# Fitting a minibinder to a Roseivirga helix-turn-helix regulator

The starting design is a 72-residue, three-helix minibinder modelled against a helix-turn-helix transcriptional regulator from Roseivirga.

Starting binder: SELSIEERDDERMKEVLLRELRALHALVRQPGLSRAEKAAILESGADTIAIAMDQFPDDEEVRRQVEAIFEN

Target: MPHDFSFVLFRHVAEKKWHRDNVDDKRLKAFGKHLAEIRKSKGMTQEDLAFKSELSFTQIARIETGVINTTLNTIFIICDALEISPAILFNGFES

Binder helix 1 runs along the target's Arg39 to Glu47 stretch, crosses Phe57 and reaches Arg62. Helix 2 covers the target's Arg62, Thr65 and Val67 and, with helix 3, meets its N-terminal helix. All structures and binding effects here come from computation, not experiment.

## Helix 1 and the Arg39 to Phe57 surface

When introduced into this binder, I5D+R12A is predicted to impair binding severely. Binder Ile5 normally rests against target Lys40, Gly43 and Thr45, while Arg12 lies on target Phe57 and forms a salt bridge with Glu47. The mutant has no reliable placement. Losing both a nonpolar contact and a charge pair could explain that, though their shares can't be separated.

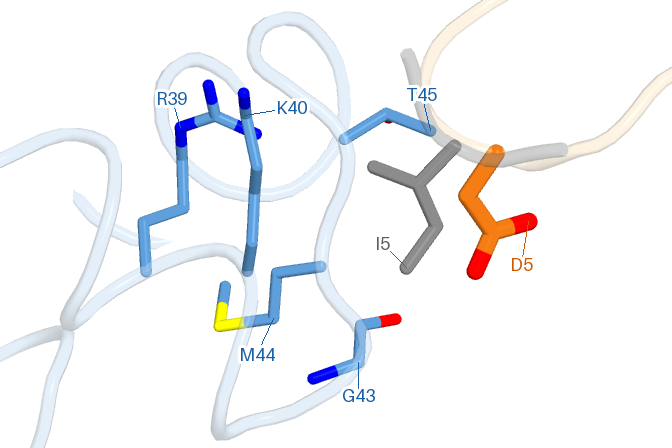
I5D overlaid on the earlier pose near target Lys40, Gly43 and Thr45, with the old side chain gray, the new one orange and target residues blue. Here and below, any dashes link polar atoms that lie close in one sampled model; the description keeps to bonds found in a majority of the models.

When D9S+E43F is introduced, the predicted complex is far weaker, with no settled binding mode. Binder Asp9 pairs with target Arg39 and hydrogen bonds to the backbone of Gln46, whereas binder Glu43 has no steady partner. I suspect D9S, since a short, neutral serine cannot keep the salt bridge.

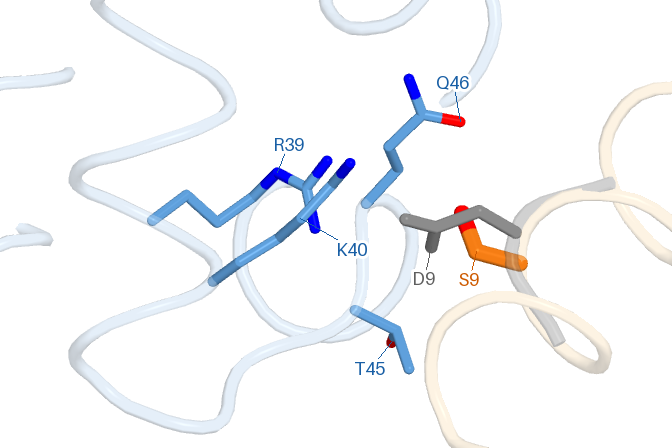
D9S overlaid on the earlier pose, with target Arg39, Thr45 and Gln46.

I'd call V16E+E67D a heavy loser for predicted binding. Binder Val16 sits against target Phe57, while binder Glu67 makes no consistent contact. The mutant can't be placed with confidence, plausibly because a carboxylate is costly to bury against an aromatic ring.

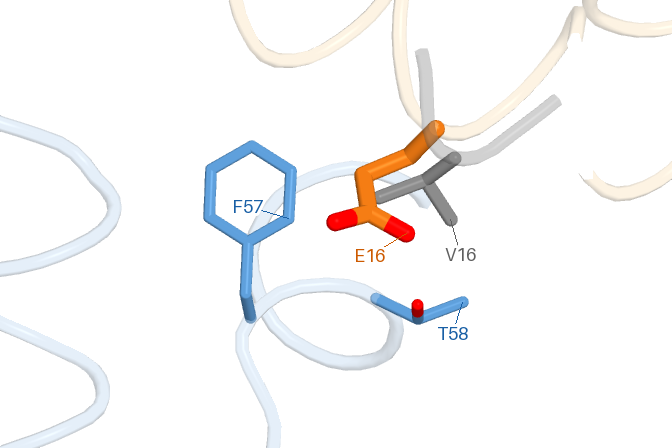
V16E beside target Phe57 and Thr58.

## Around target Arg62

In this binder, T48A+M53F is predicted to improve binding, and the mutant becomes the current lead. Binder Thr48 hydrogen bonds to target Arg62, which Ala48 only grazes. At position 53, methionine's contact with target Phe10 gives way to an aromatic contact with Phe7. Elsewhere, binder Met13 gains target Thr65, while binder Arg35 and Ile51 lose Phe5 and Arg62, respectively. Less crowding near Arg62, better aromatic packing or both could be responsible.

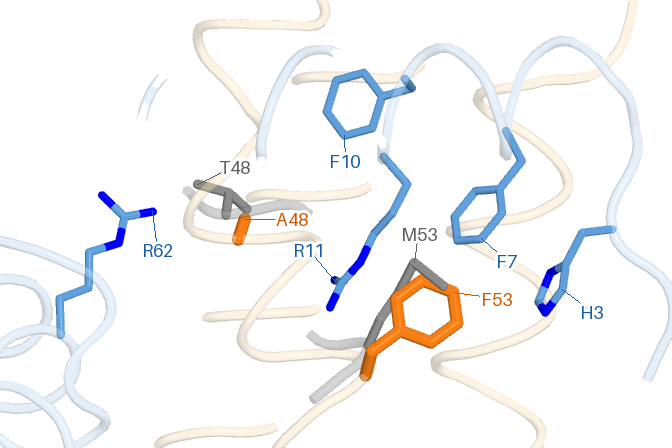
T48A+M53F with target Phe7, Phe10 and Arg62.

With G45S+A48F added to that lead, the modelled complex is much weaker. Neither glycine nor serine at binder position 45 steadily touches the target, and Phe48 still only brushes Arg62. Binder Ile5, Met13 and Asp47 lose contacts, although Glu6 and Ala46 gain some. My reading is that the added bulk shifts the fit.

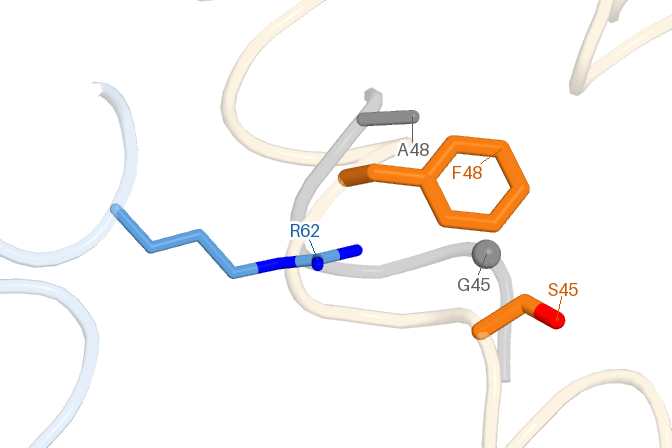
G45S+A48F near target Arg62.

E20D+A48L is one I'd call a big loser for predicted binding. Binder Glu20 hydrogen bonds to target Thr58 and pairs with Arg62, and the mutant has no dependable pose. Aspartate keeps the charge but may fall short, while leucine may crowd the same arginine.

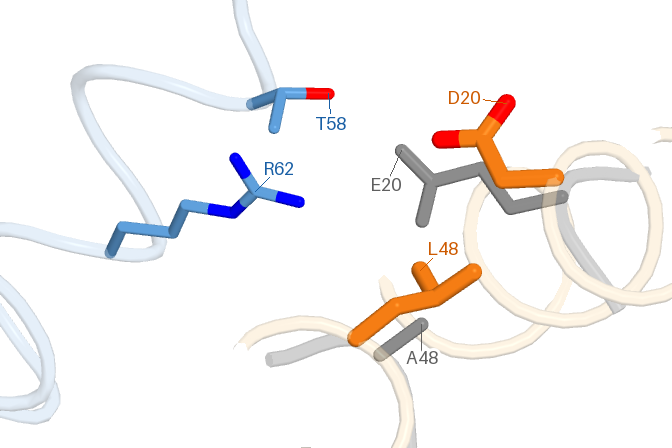
E20D+A48L with target Thr58 and Arg62.

## Target Phe57 and the surrounding charges

When introduced into the current lead, R12I+D47A is expected to impair binding greatly. Binder Ile12 still touches target Glu47 and Phe57 but cannot form arginine's salt bridge. Binder Ala47 stays against target Arg62 and loses Val67. New contacts from binder Ile5 and Glu6 don't compensate, which suggests that one or both of the deleted charges matter.

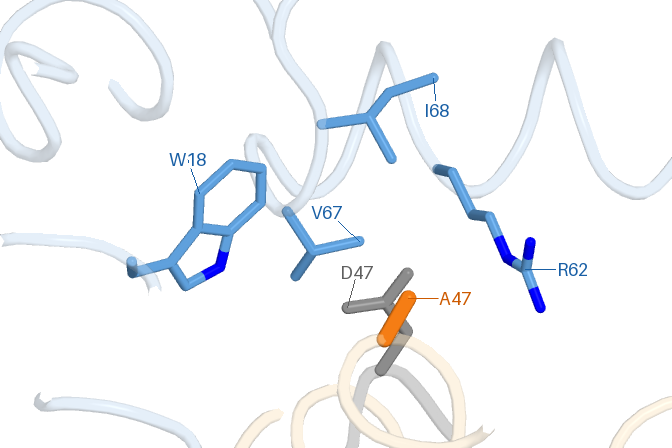
D47A with target Trp18, Arg62, Val67 and Ile68.

When R12W+V16S is introduced, the computed complex is far weaker. Binder Trp12 spreads over target Gln46, Glu47 and Phe57, and Ser16 remains beside Phe57. However, the Glu47 salt bridge is gone and a hydroxyl replaces valine's nonpolar surface. Touching the same residues is apparently not enough when the chemistry changes.

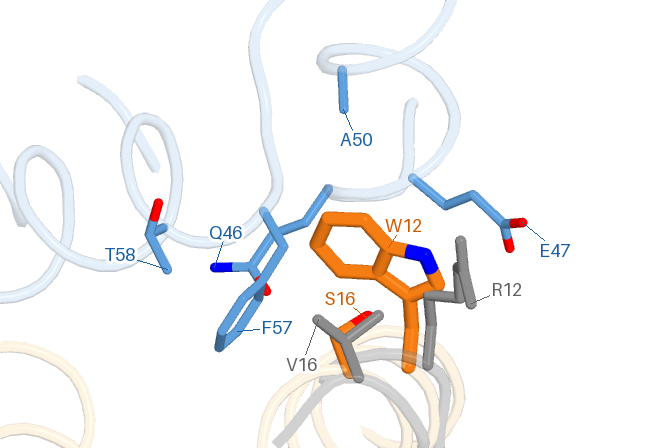
R12W+V16S with target Gln46, Glu47 and Phe57.

I'd call R12E+F53M a loser for predicted binding, though a less drastic one. Binder Glu12 keeps the contact with target Phe57 but puts a negative charge beside Glu47, probably turning attraction into repulsion. Restoring Met53 trades target Phe7 for Phe10, and binder Asp47 gains a salt bridge to Arg62. Either mutation could contribute to the loss.

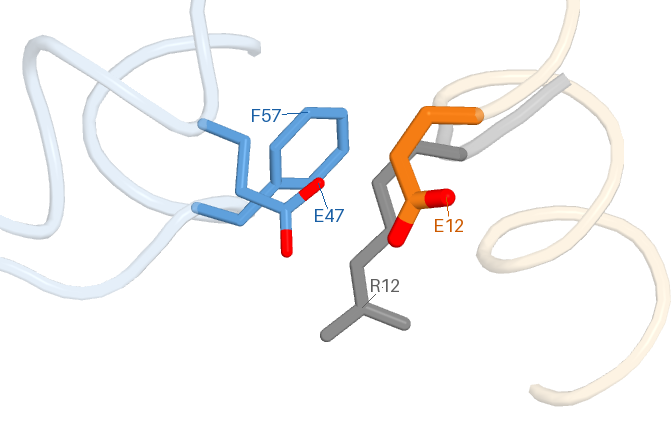
R12E beside target Glu47 and Phe57.

Put into the current lead, D9L+A48E sharply impairs predicted binding and leaves no trustworthy pose. Leucine is about the size of binder Asp9 but can neither pair with target Arg39 nor accept the Gln46 backbone hydrogen bond. Glu48 might look like a partner for target Arg62, yet there is no sign of a rescue.

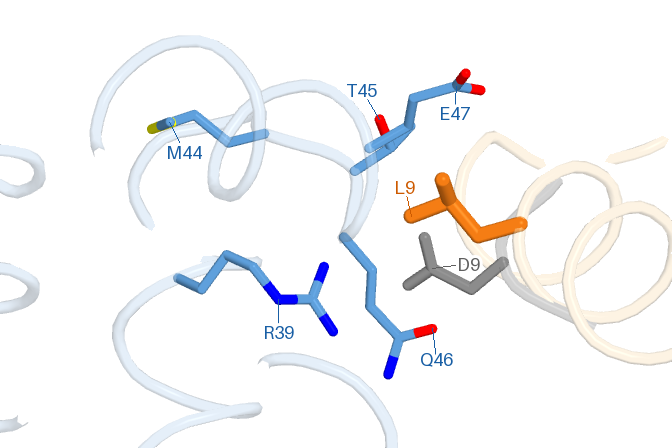
D9L overlaid on the earlier pose, near target Arg39, Thr45 and Gln46.

With D9W+E43R, the predicted complex is again far weaker and its geometry uncertain. Tryptophan removes Asp9's charge and adds considerable bulk. Binder Glu43 only skims target Val13 and Lys17, though an arginine there could repel the lysine. Losing Asp9 is the common thread with the serine and leucine mutants.

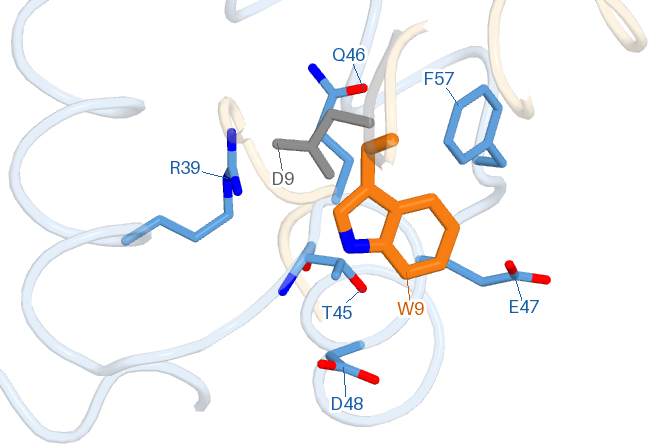
D9W overlaid on the earlier pose, with target Arg39, Thr45, Gln46 and Glu47.

I'd call V16A+E20L a major loser for modelled binding. No convincing arrangement emerges, so I can only reason from the old contacts: alanine offers target Phe57 less surface than valine, and leucine cannot replace Glu20's polar bonds to target Thr58 and Arg62.

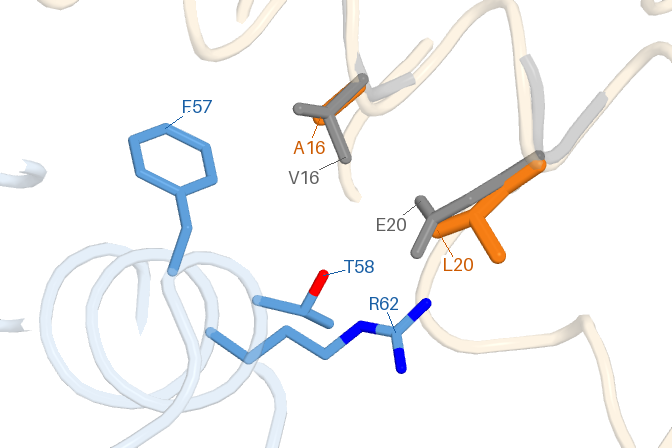
V16A+E20L overlaid on the earlier pose, with target Phe57, Thr58 and Arg62.

## The two ends of the binder

When introduced into the current lead, Q30R+F70Y improves predicted binding, and both mutations carry forward. The ring at binder position 70 moves from target Phe10 to Leu9, while loop position 30 has no steady contact before or after. Binder Asp47 also gains a salt bridge to target Arg62. Tyrosine may suit a partly exposed edge, but the contacts don't establish which mutation helps.

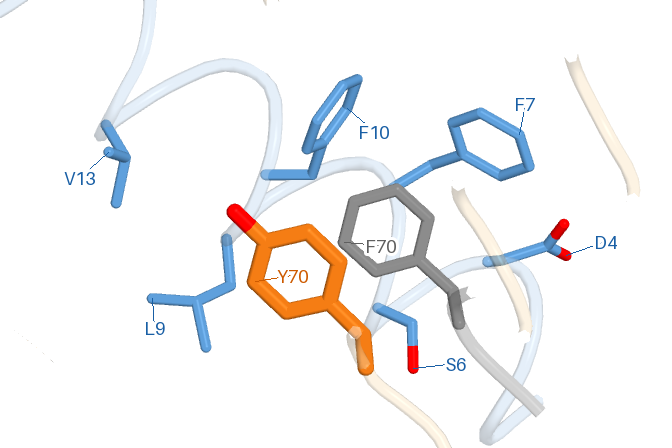
F70Y with target Ser6, Leu9 and Phe10.

When I5S+D47A is added, the modelled complex is much weaker and has no well-defined pose. Serine shrinks the nonpolar surface that binder Ile5 offers target Lys40, Gly43 and Thr45, and alanine removes Asp47's pairing with target Arg62. Both positions have appeared in other large losses, so either could matter.

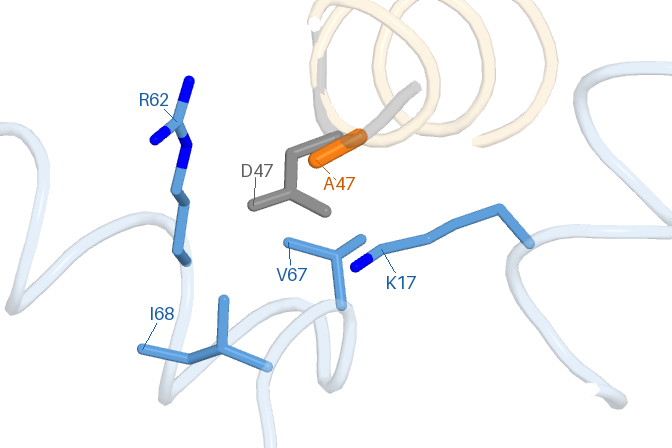
D47A overlaid on the earlier pose, with target Lys17, Arg62 and Val67.

## The surface around target Ala61, Thr65 and Val67

I'd call I51M+Q55N a winner for predicted binding, and it becomes the current lead. Binder Ile51 touches only target Val67, whereas the longer, flexible Met51 lies across Ala61, Arg62, Thr65 and Val67. Asn55 turns glutamine's simple contact with target Thr65 into a hydrogen bond. Binder Asp54 also reaches Thr65 as Met13 leaves it. Both new side chains plausibly contribute.

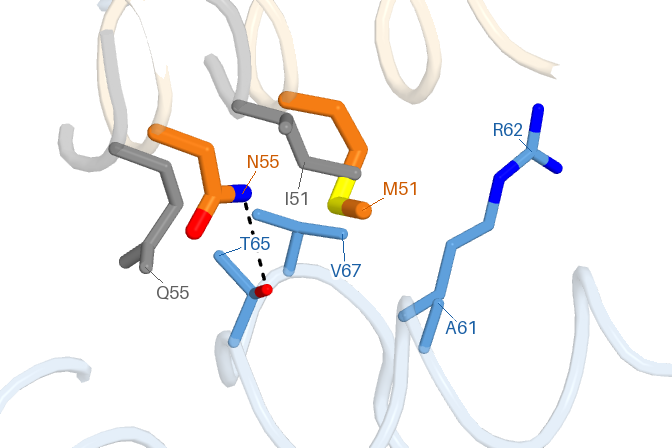
I51M+Q55N with target Ala61, Arg62, Thr65 and Val67.

In this lead, M13T+E20D is predicted to impair binding badly, leaving no credible placement. Binder Met13 leans on target Phe57 and Glu20 pairs with Arg62, and both replacements are shorter. This second large loss involving E20D suggests that reach matters as well as charge, although E20D is never tested alone.

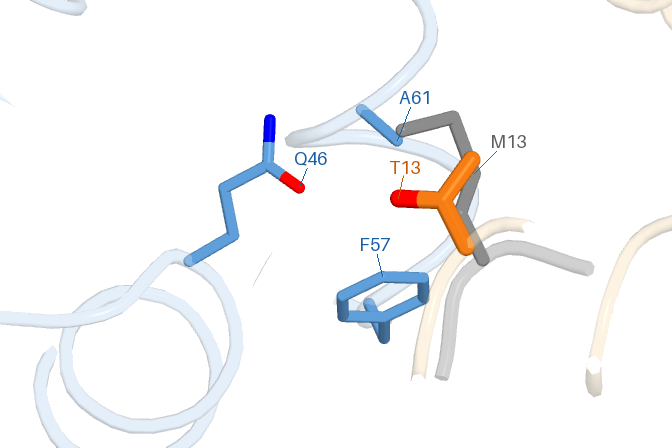
M13T with target Gln46, Phe57 and Ala61.

When E43Y+D54Y is introduced, the predicted complex is about as tight as before, so the current lead stays. Binder Tyr43 settles against target Lys16 and Lys17, where glutamate only grazes Lys16. Tyr54 keeps Asp54's contact with target Thr65 and also meets Phe10, Trp18, Lys29 and Val67, but gives up the Lys29 salt bridge. The extra packing may just offset that loss.

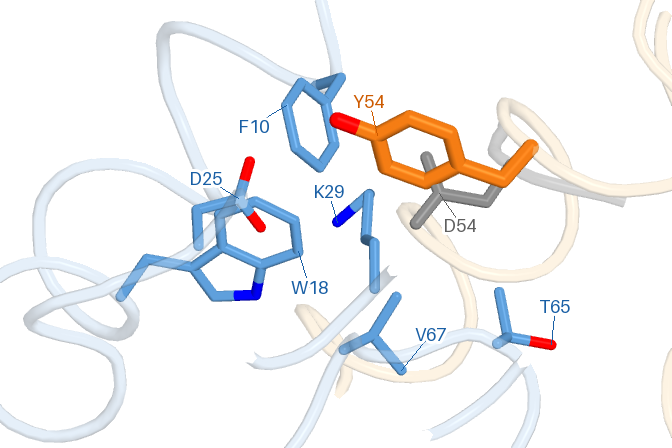
D54Y among target Phe10, Trp18, Lys29, Thr65 and Val67.

I'd call F53Y+D54Y roughly neutral for predicted binding, and it isn't kept. Binder Phe53, which in this lead lies against target Leu9 and Phe10, becomes a tyrosine with no lasting contact. Tyr54 touches target Lys29 and Val67 without the salt bridge, and binder Arg12 adds packing against Glu47. The contacts don't explain why the losses cost so little.

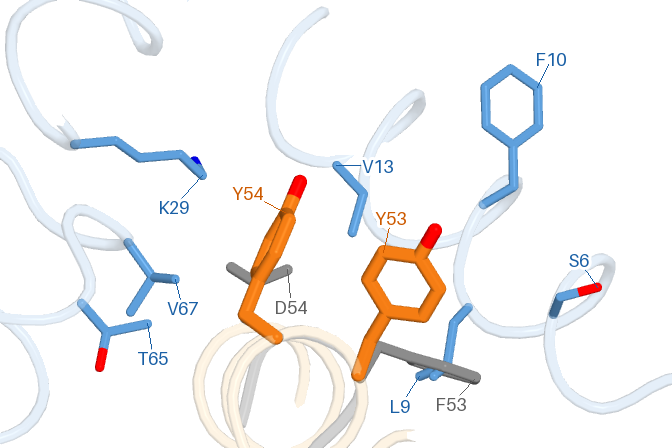
F53Y+D54Y with target Leu9, Phe10, Lys29 and Val67.

## What this target wants

The best design carries Q30R+T48A+I51M+M53F+Q55N+F70Y. It is predicted to bind far better than the start, with a confidently modelled interface.

Final binder: SELSIEERDDERMKEVLLRELRALHALVRRPGLSRAEKAAILESGADAIAMAFDNFPDDEEVRRQVEAIYEN

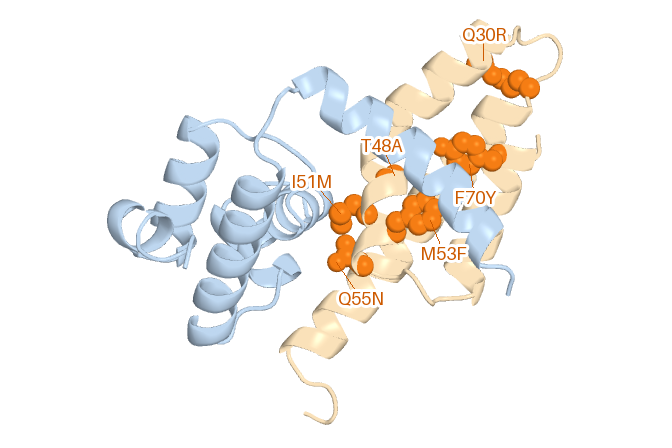
The final complex, with the target pale blue, the binder pale orange and side chains that differ from the start as orange spheres.

Because mutations come in pairs, preferences at single positions are inferences. The predictions favor complementary charges: binder Asp9 for target Arg39 and the Gln46 backbone, Arg12 for Glu47, and Glu20 and Asp47 for Arg62. Between these they favor nonpolar side chains, with binder Ile5 near target Gly43, and Met13 and Val16 against Phe57.

On helix 2 they favor a small Ala48, a flexible Met51 across the target's Ala61 to Val67 patch, and Asn55 hydrogen bonding to Thr65. Binder Phe53 and Tyr70 supply aromatic rings for the target's N-terminal helix. Positions 43, 53 and 54 tolerate tyrosine without a net gain.

The predictions argue against removing or shortening the key charged side chains, making helix 1's nonpolar contacts smaller or polar, and putting bulk at position 48. The favored designs leave helix 1 intact and refine the fit elsewhere.